The target was a cold-shock DNA-binding protein from Blastocystis, possibly a single domain of it, and the starting design was a 93-residue minibinder.

Target sequence: MFGLVKSVTSVVPRTAACLRYVYTGKCKWFNNKKGYGFIIPDPGSDLTTDIFVHQSSIKSSGFRFLKEGESVEFDVTDGQKGKVATNVTAPGGLAFNRVLV

Starting design: NNESSEYQRELFRKWWKIAEDITEDTRESLRESGDIRAVAREFETRLESMFRVSKSMGLSRRRMERIRNEMMRNVRPFADLVERVYERVMAEQ

Predicted complex (target, then binder):
Amino acid sequence: MFGLVKSVTSVVPRTAACLRYVYTGKCKWFNNKKGYGFIIPDPGSDLTTDIFVHQSSIKSSGFRFLKEGESVEFDVTDGQKGKVATNVTAPGGLAFNRVLV
Amino acid sequence: NNESSEYQRELFRKWWKIAEDITEDTRESLRESGDIRAVAREFETRLESMFRVSKSMGLSRRRMERIRNEMMRNVRPFADLVERVYERVMAEQ
Repeated sequence: MFGLVKSVTSVVPRTAACLRYVYTGKCKWFNNKKGYGFIIPDPGSDLTTDIFVHQSSIKSSGFRFLKEGESVEFDVTDGQKGKVATNVTAPGGLAFNRVLV
Repeated sequence: NNESSEYQRELFRKWWKIAEDITEDTRESLRESGDIRAVAREFETRLESMFRVSKSMGLSRRRMERIRNEMMRNVRPFADLVERVYERVMAEQ
């Protein structure tokens, strides 16, 4: 058996029932006032550069922002102005909990 | 495609705006902070993202140089830092 369960670092399945792969990474920086920032992908994916993220793509129970260094899962789509992150969540596909922010 | 004049104009508008935001935040930080080295480190991190991603999206060298020059002019204490980060990113292949 060639199980790759531990070898996949930046592309993982969300759940066993949903075999949709997502990228993994960390928030490199985020501008709270302007509502955008960049994610640095974890090593081992086909992503070769930082990925732009807009607040509207962040799954959150409250304010939509990222903290520097936070682990994220995300999809990448081709926008009119290049690749952007979408469906940005905490690890495990969970919305960020920002109720008191 | 990413070589079209329209694509270049739209890409330039996006990255020009991001450069303005970084400039504004850095200038505000310089006015408010006594830790100039922390301000420089944050600025460098944001410059890296801006130059790397705009390059990867195919923004023309001419337009990237215009952004570099404008930031060097508007964040004078860090003009050498802007040029150094630009040179480093452009050397990445």

The binder laid two helices across the target's strands and loops. From helix 1, Trp15, Ile18 and Ile22 met the target's aromatic Phe38, Tyr36 and Trp29, respectively, while acidic side chains paired with its lysines. Helix 2 crossed the target's Lys28, Trp29, Phe38 and Asp50. All structures and outcomes here came from prediction rather than measurement, and real binding may differ.

## Variant 1: position 46

The binder with p.Arg46Tyr was predicted to bind far more weakly than the starting design. Arg46, in helix 2, had rested against the target's Trp29, but with tyrosine no reliable complex emerged. A rigid ring may have fitted poorly where a flexible chain had lain.

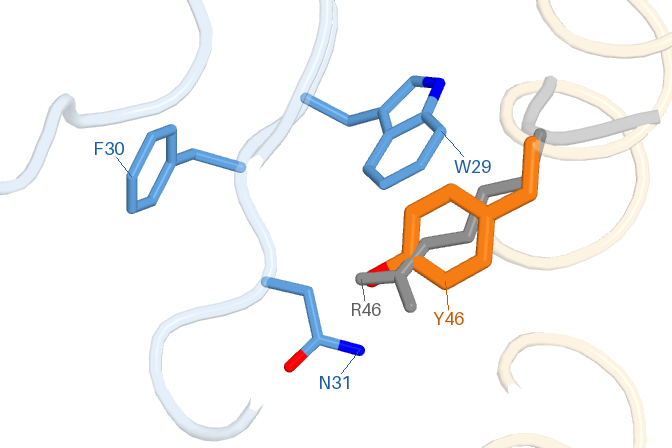
The p.Arg46Tyr site, with the old side chain gray, the new one orange and target Trp29, Phe30 and Asn31 blue. Here and below, any dashes link polar atoms that lie close in one sampled model; the text counts only contacts that most of the models share.

## Variant 2: position 46

The complex formed with p.Arg46Gln was predicted to be tighter than the starting one. Glutamine kept arginine's contact with the target's Trp29, so the contacts alone did not explain the gain. This became the best design so far.

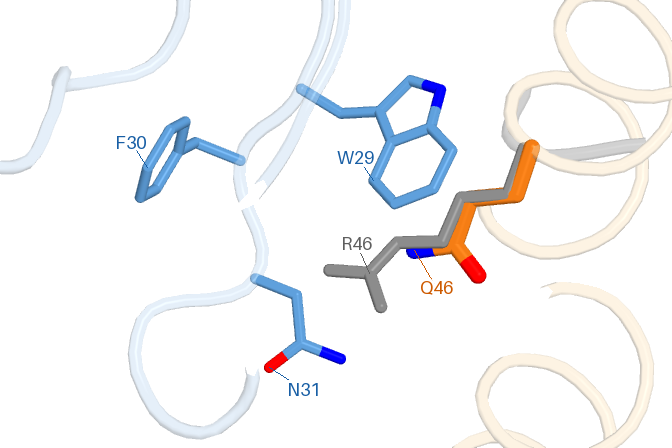
The p.Arg46Gln site beside target Trp29, Phe30 and Asn31.

## Variant 3: position 7

The modelled grip of the p.Tyr7Phe variant neither tightened nor loosened appreciably. Tyr7, in helix 1, had leaned on the target's Gln80 and Lys81, whereas phenylalanine only grazed Gln80. The hydroxyl seemed dispensable, but the mutation was not kept.

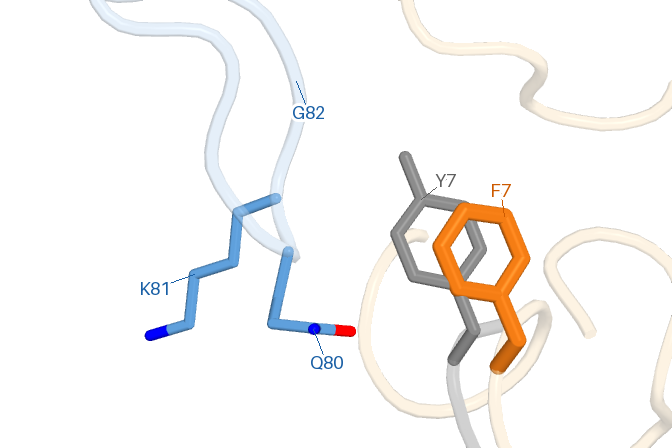
The p.Tyr7Phe site near target Gln80, Lys81 and Gly82.

## Variant 4: position 29

Once p.Ser29Ala was introduced, the predicted interaction weakened sharply. Neither residue at this helix 1 position made a lasting contact with the target. The binder's Glu42 came near the target's like-charged Glu68, but this hardly explained so large a loss.

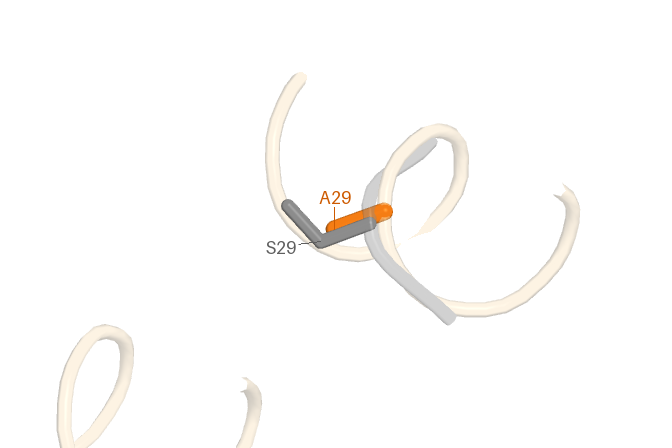
The p.Ser29Ala site, with no target residue close enough to draw.

## Variant 5: positions 46 and 53

For p.Gln46Asn/p.Val53Ile, the computed verdict was a heavy loss. In helix 2, Gln46 had touched the target's Trp29, and Val53 its Phe38 and Asp50; the variant could not be placed with confidence. Asparagine may have been too short or isoleucine too bulky, but their effects could not be separated.

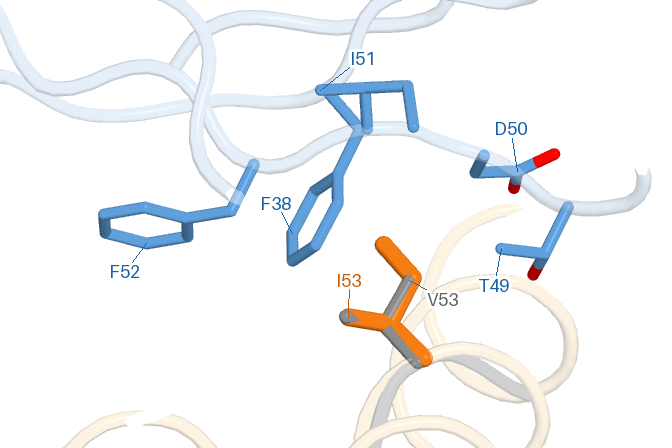
The p.Val53Ile site, laid onto the earlier design's pose, with target Phe38, Thr49, Asp50, Ile51 and Phe52.

## Variant 6: positions 7 and 49

The binder with p.Tyr7Ala/p.Ser49Gly was expected to fall far short of the best design so far. No dependable binding arrangement was found. Alanine removed the ring beside the target's Gln80 and Lys81. Glycine removed the side chain of Ser49, a helix 2 residue that had hydrogen-bonded to the target's Lys28, Trp29 and Asp50 and nestled against Trp29 and Phe38. That loss was a plausible cause, though never tested alone.

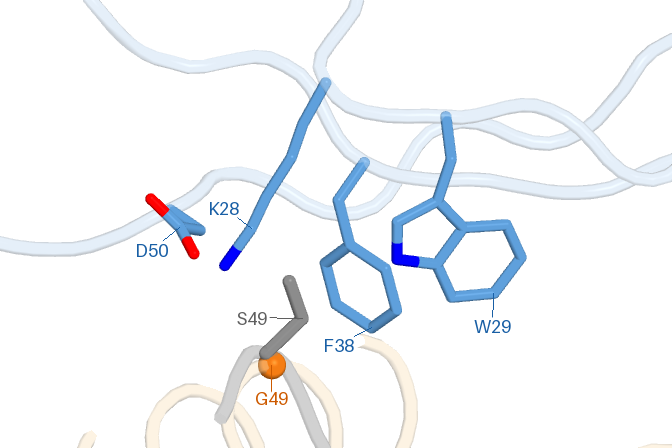
The p.Ser49Gly site among target Lys28, Trp29, Phe38 and Asp50.

## Variant 7: positions 24 and 57

The complex bearing p.Glu24Ala/p.Met57Phe was predicted to be about as tight as with the best design so far. In helix 1, alanine gave up Glu24's salt bridge to the target's Lys34. In helix 2, phenylalanine kept methionine's contacts with the target's Lys81 and Gly82 and added Lys83. The effects may have been small or have cancelled, and neither mutation was retained.

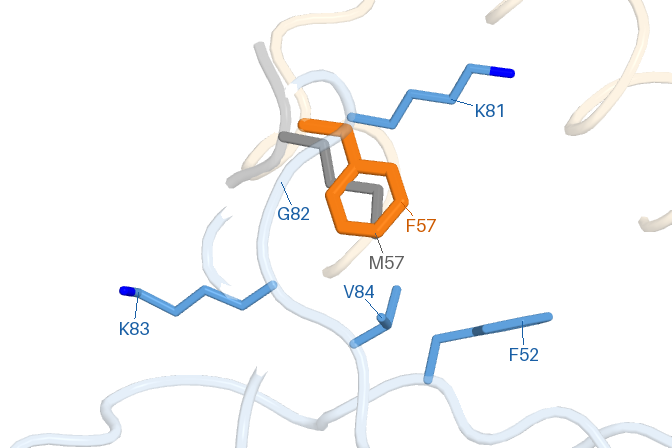
The p.Met57Phe site with target Phe52, Lys81, Gly82, Lys83 and Val84.

## Variant 8: positions 14 and 57

The predicted grip of the p.Lys14Phe/p.Met57Asn variant tightened. Phe14, in helix 1, kept lysine's contact with the target's Phe52 and also reached Lys81. Asn57 traded methionine's packing for a hydrogen bond to the backbone of that same lysine, while the binder's Glu10 lost its salt bridge to it. A ring suits aromatic neighbors and an amide suits exposed backbone, so either could have helped. Both were carried forward.

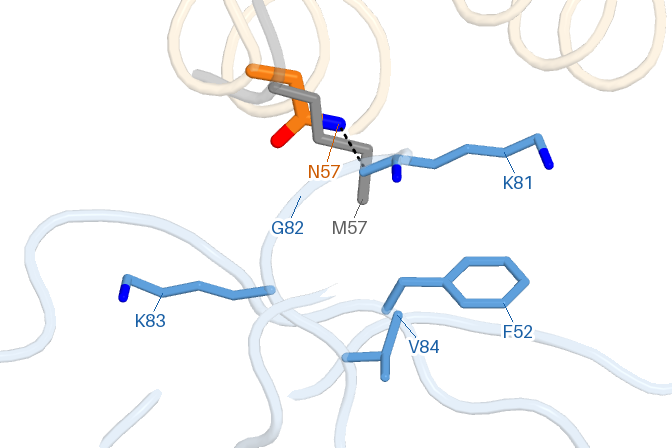
The p.Met57Asn site with target Phe52, Lys81, Gly82, Lys83 and Val84.

## Variant 9: positions 7 and 53

With p.Tyr7Gln/p.Val53Lys in place, the modelled interaction weakened greatly. Tyr7 had only brushed the target's Gln80, whereas Val53 had sat against its Phe38 and Asp50. The variant had no trustworthy placement. A long, charged lysine may have crowded that spot, although glutamine's part remained unknown.

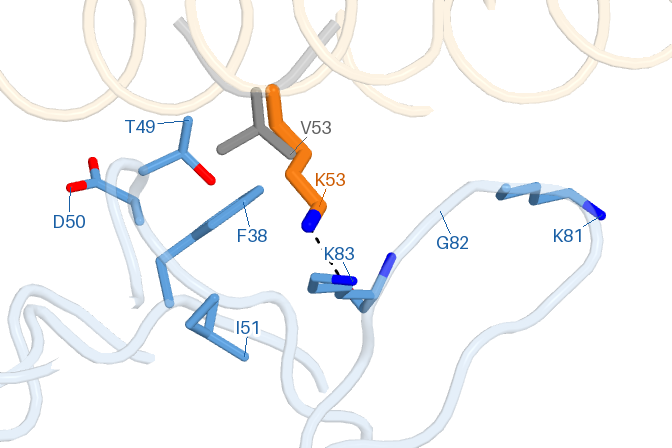
The p.Val53Lys site with target Phe38, Thr49, Asp50, Ile51, Lys81, Gly82 and Lys83.

## Variant 10: positions 14 and 46

For p.Phe14Thr/p.Gln46Lys, the predicted verdict was neutral. Threonine retained contact with the target's Lys81 but lost Phe52, and lysine lay against Trp29 as glutamine had. In this combination, neither the ring at 14 nor an uncharged residue at 46 appeared essential. Phe14 and Gln46 stayed.

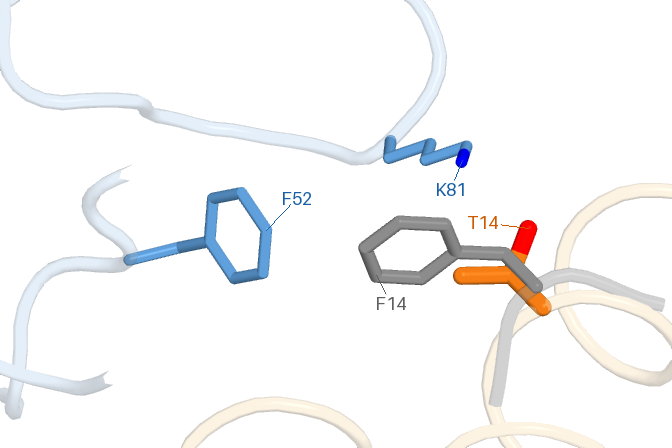
The p.Phe14Thr site beside target Phe52 and Lys81.

## Variant 11: position 76

The binder with p.Arg76Pro was predicted to roughly match the best design so far. Neither residue engaged the target steadily, and this binder loop probably accommodated proline's constrained backbone. Arginine was kept.

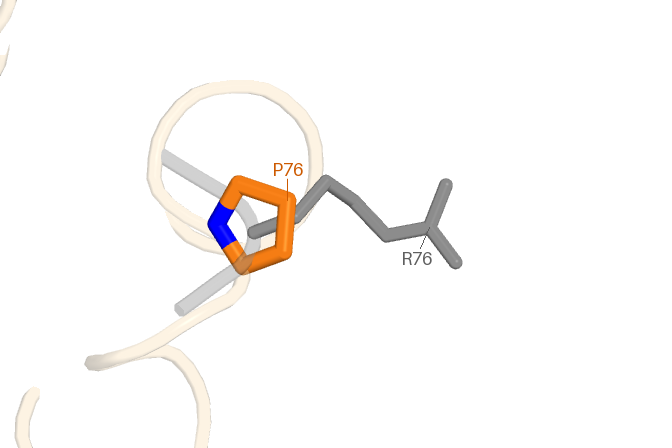
The p.Arg76Pro site, with no target residue within drawing range.

## Variant 12: position 56

The complex carrying p.Ser56Ala was expected to be little different in strength. Ser56, in helix 2, had skimmed the target's Thr49, and alanine settled against it more fully. That small nonpolar contact apparently added little and was not adopted.

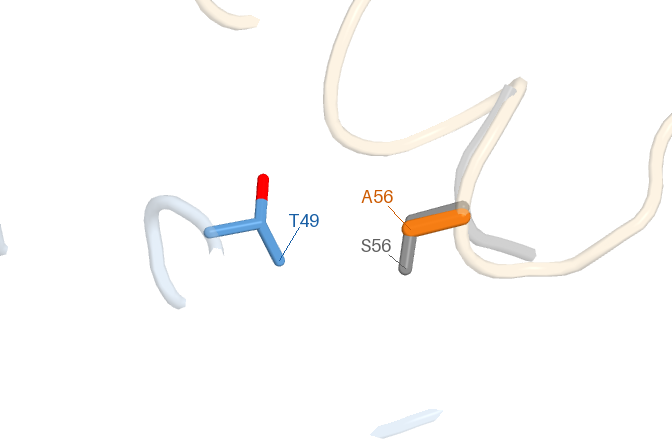
The p.Ser56Ala site next to target Thr49.

## Variant 13: position 7

The computed grip of the p.Tyr7Arg variant stayed about the same. Where tyrosine had grazed the target's Gln80, arginine brushed Gly79, Gln80 and Gly82, probably too lightly to matter. Tyrosine remained for the next variant to start from.

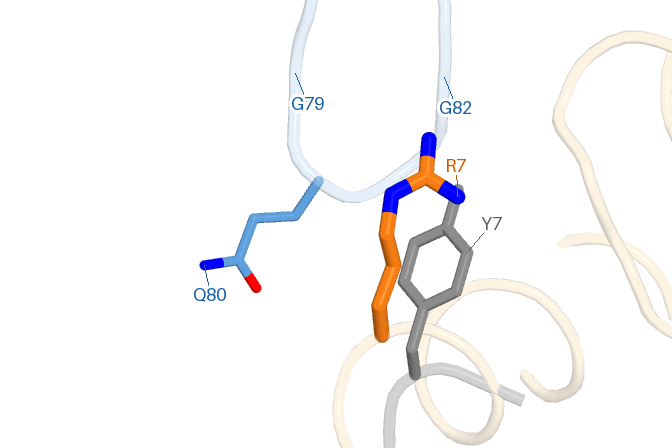
The p.Tyr7Arg site near target Gly79, Gln80 and Gly82.

## Variant 14: positions 7 and 53

Once p.Tyr7Arg/p.Val53Ala was introduced, the predicted interaction strengthened. Arg7 made the same light contacts as when it was neutral alone, which pointed to alanine as the source of the gain. Position 53 gave up its packing against the target's Phe38 and Asp50, but Ala53 and Arg52 of the binder formed backbone hydrogen bonds with the target's Thr49. The smaller side chain may have let helix 2 settle closer.

Elsewhere, binder Ser49 gained packing against target Asp50, Asn57 exchanged its bond to target Lys81 for contact with Gly82, and Ile22 left target Trp29. Both mutations entered the best design so far.

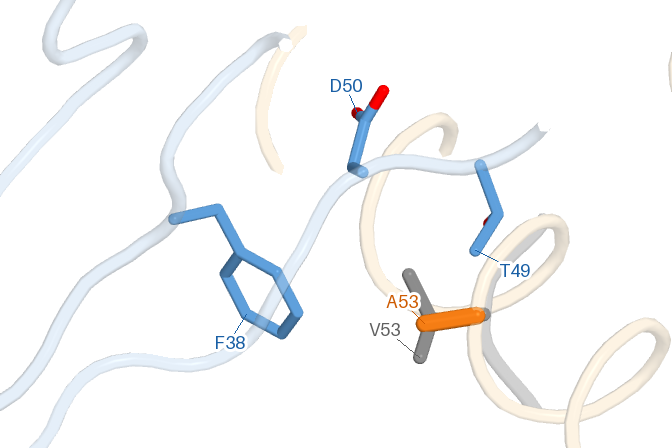
The p.Val53Ala site with target Phe38, Thr49 and Asp50.

## Variant 15: position 10

For p.Glu10Gln, the modelled verdict was no clear change. Both side chains at this helix 1 position merely skirted the target's Gln80. With its salt bridge already gone, the charge seemed to matter little, and glutamate stayed.

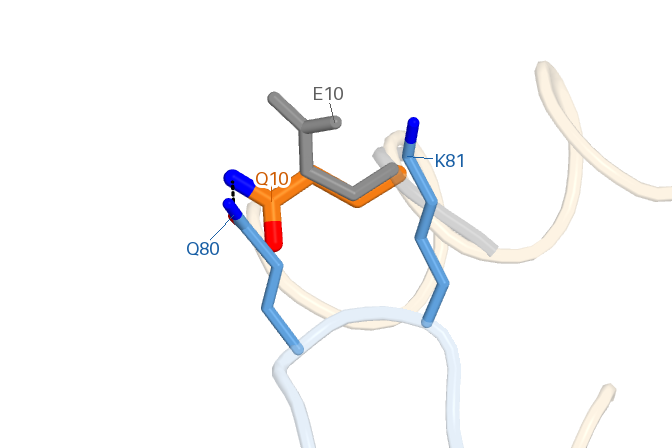
The p.Glu10Gln site near target Gln80 and Lys81.

## Variant 16: positions 24 and 45

The binder with p.Glu24Ile/p.Thr45Met was expected to bind about as well as the best design so far. Isoleucine forfeited the salt bridge to the target's Lys34, while methionine, in helix 2, extended threonine's contact with Lys28 to Trp29. Binder Glu42 again approached target Glu68, this time without a net penalty. Neither mutation was kept.

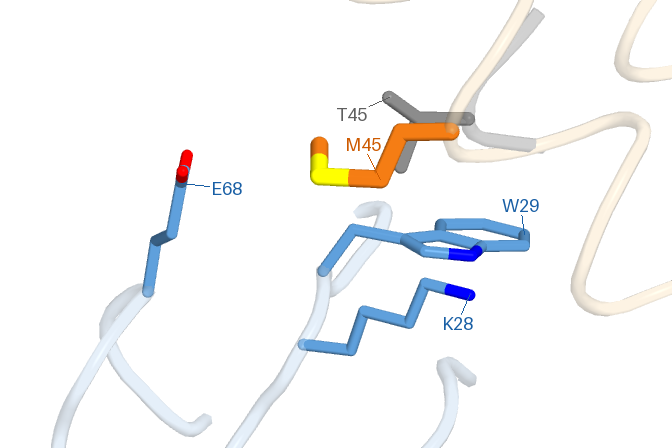
The p.Thr45Met site with target Lys28, Trp29 and Glu68.

## Variant 17: position 25

The complex with p.Asp25Thr was predicted to be about equally tight. Threonine preserved this helix 1 position's hydrogen bond to the target's Asn31, and binder Glu10 gained contact with target Gln80. A hydroxyl apparently served as well as a carboxylate, but aspartate was retained.

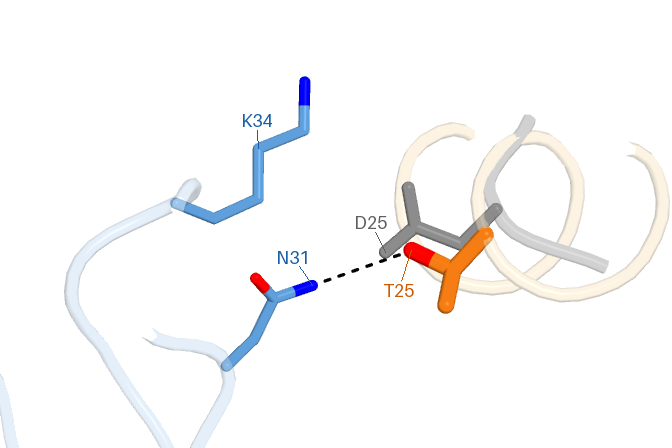
The p.Asp25Thr site beside target Asn31 and Lys34.

## Variant 18: positions 21 and 24

The predicted grip of the p.Asp21Met/p.Glu24Pro variant loosened drastically. No credible complex was obtained. Both acids had formed salt bridges with the target's Lys34, and Asp21 had also hydrogen-bonded to Tyr36. Methionine could not reproduce those bonds, and proline may have distorted helix 1, so either could have been responsible.

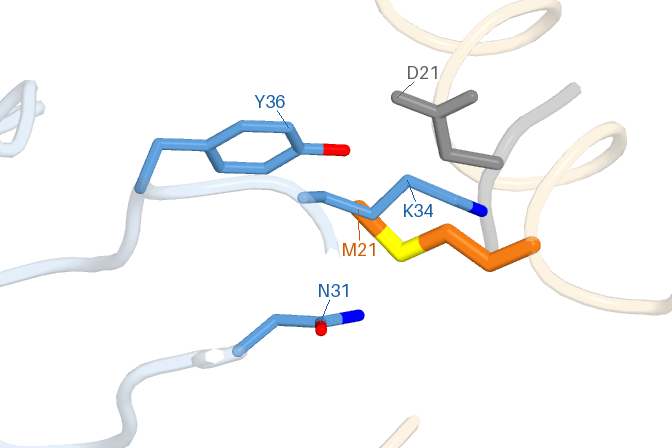
The p.Asp21Met site, laid onto the earlier design's pose, with target Asn31, Lys34 and Tyr36.

## The final design

The best design overall was variant 14, carrying p.Tyr7Arg/p.Lys14Phe/p.Arg46Gln/p.Val53Ala/p.Met57Asn. It was predicted to bind far better than the start, with a confidently modelled interface.

Final sequence: NNESSERQRELFRFWWKIAEDITEDTRESLRESGDIRAVAREFETQLESMFRASKSNGLSRRRMERIRNEMMRNVRPFADLVERVYERVMAEQ

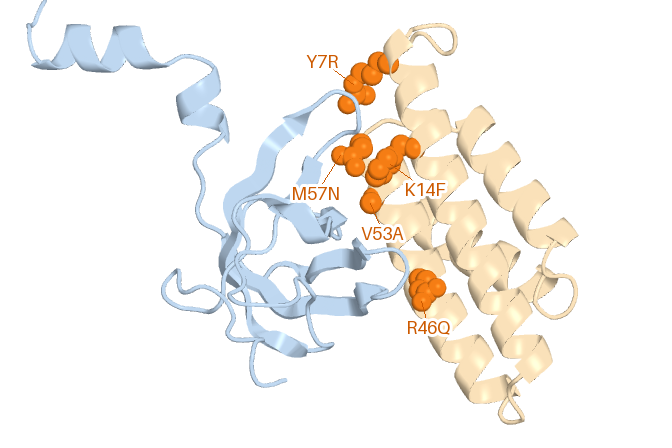
The whole final complex, with the target pale blue, the binder pale orange and side chains differing from the start as orange spheres.

## What the target wanted

The predictions favored a binder that covered the target's exposed aromatics: Phe14 against Phe52, Trp15 against Phe38, Ile18 against Tyr36 and Gln46 against Trp29. Trp15 and Ile18 were never varied. Position 46 did best with glutamine, while position 14 accepted threonine in one combination.

Around this patch, the favored binder used small or polar residues. Ser49 bonded to the target's Lys28, Trp29 and Asp50, Ala53 sat close to Thr49, and Asn57 reached the backbone of Lys83. Binder Asp21 and Glu48 supplied negative charge for target Lys34 and Lys28, and position 25 offered a hydrogen bond to target Asn31. Binder positions 10, 56 and 76 tolerated the changes tried, as did position 7 with phenylalanine or arginine.

The predictions argued against tyrosine at binder position 46 and, for unexplained reasons, alanine at 29. Less certainly, because each was tested only in a pair, they discouraged side chains larger than valine at 53, asparagine at 46, glycine at 49, methionine at 21 and proline at 24.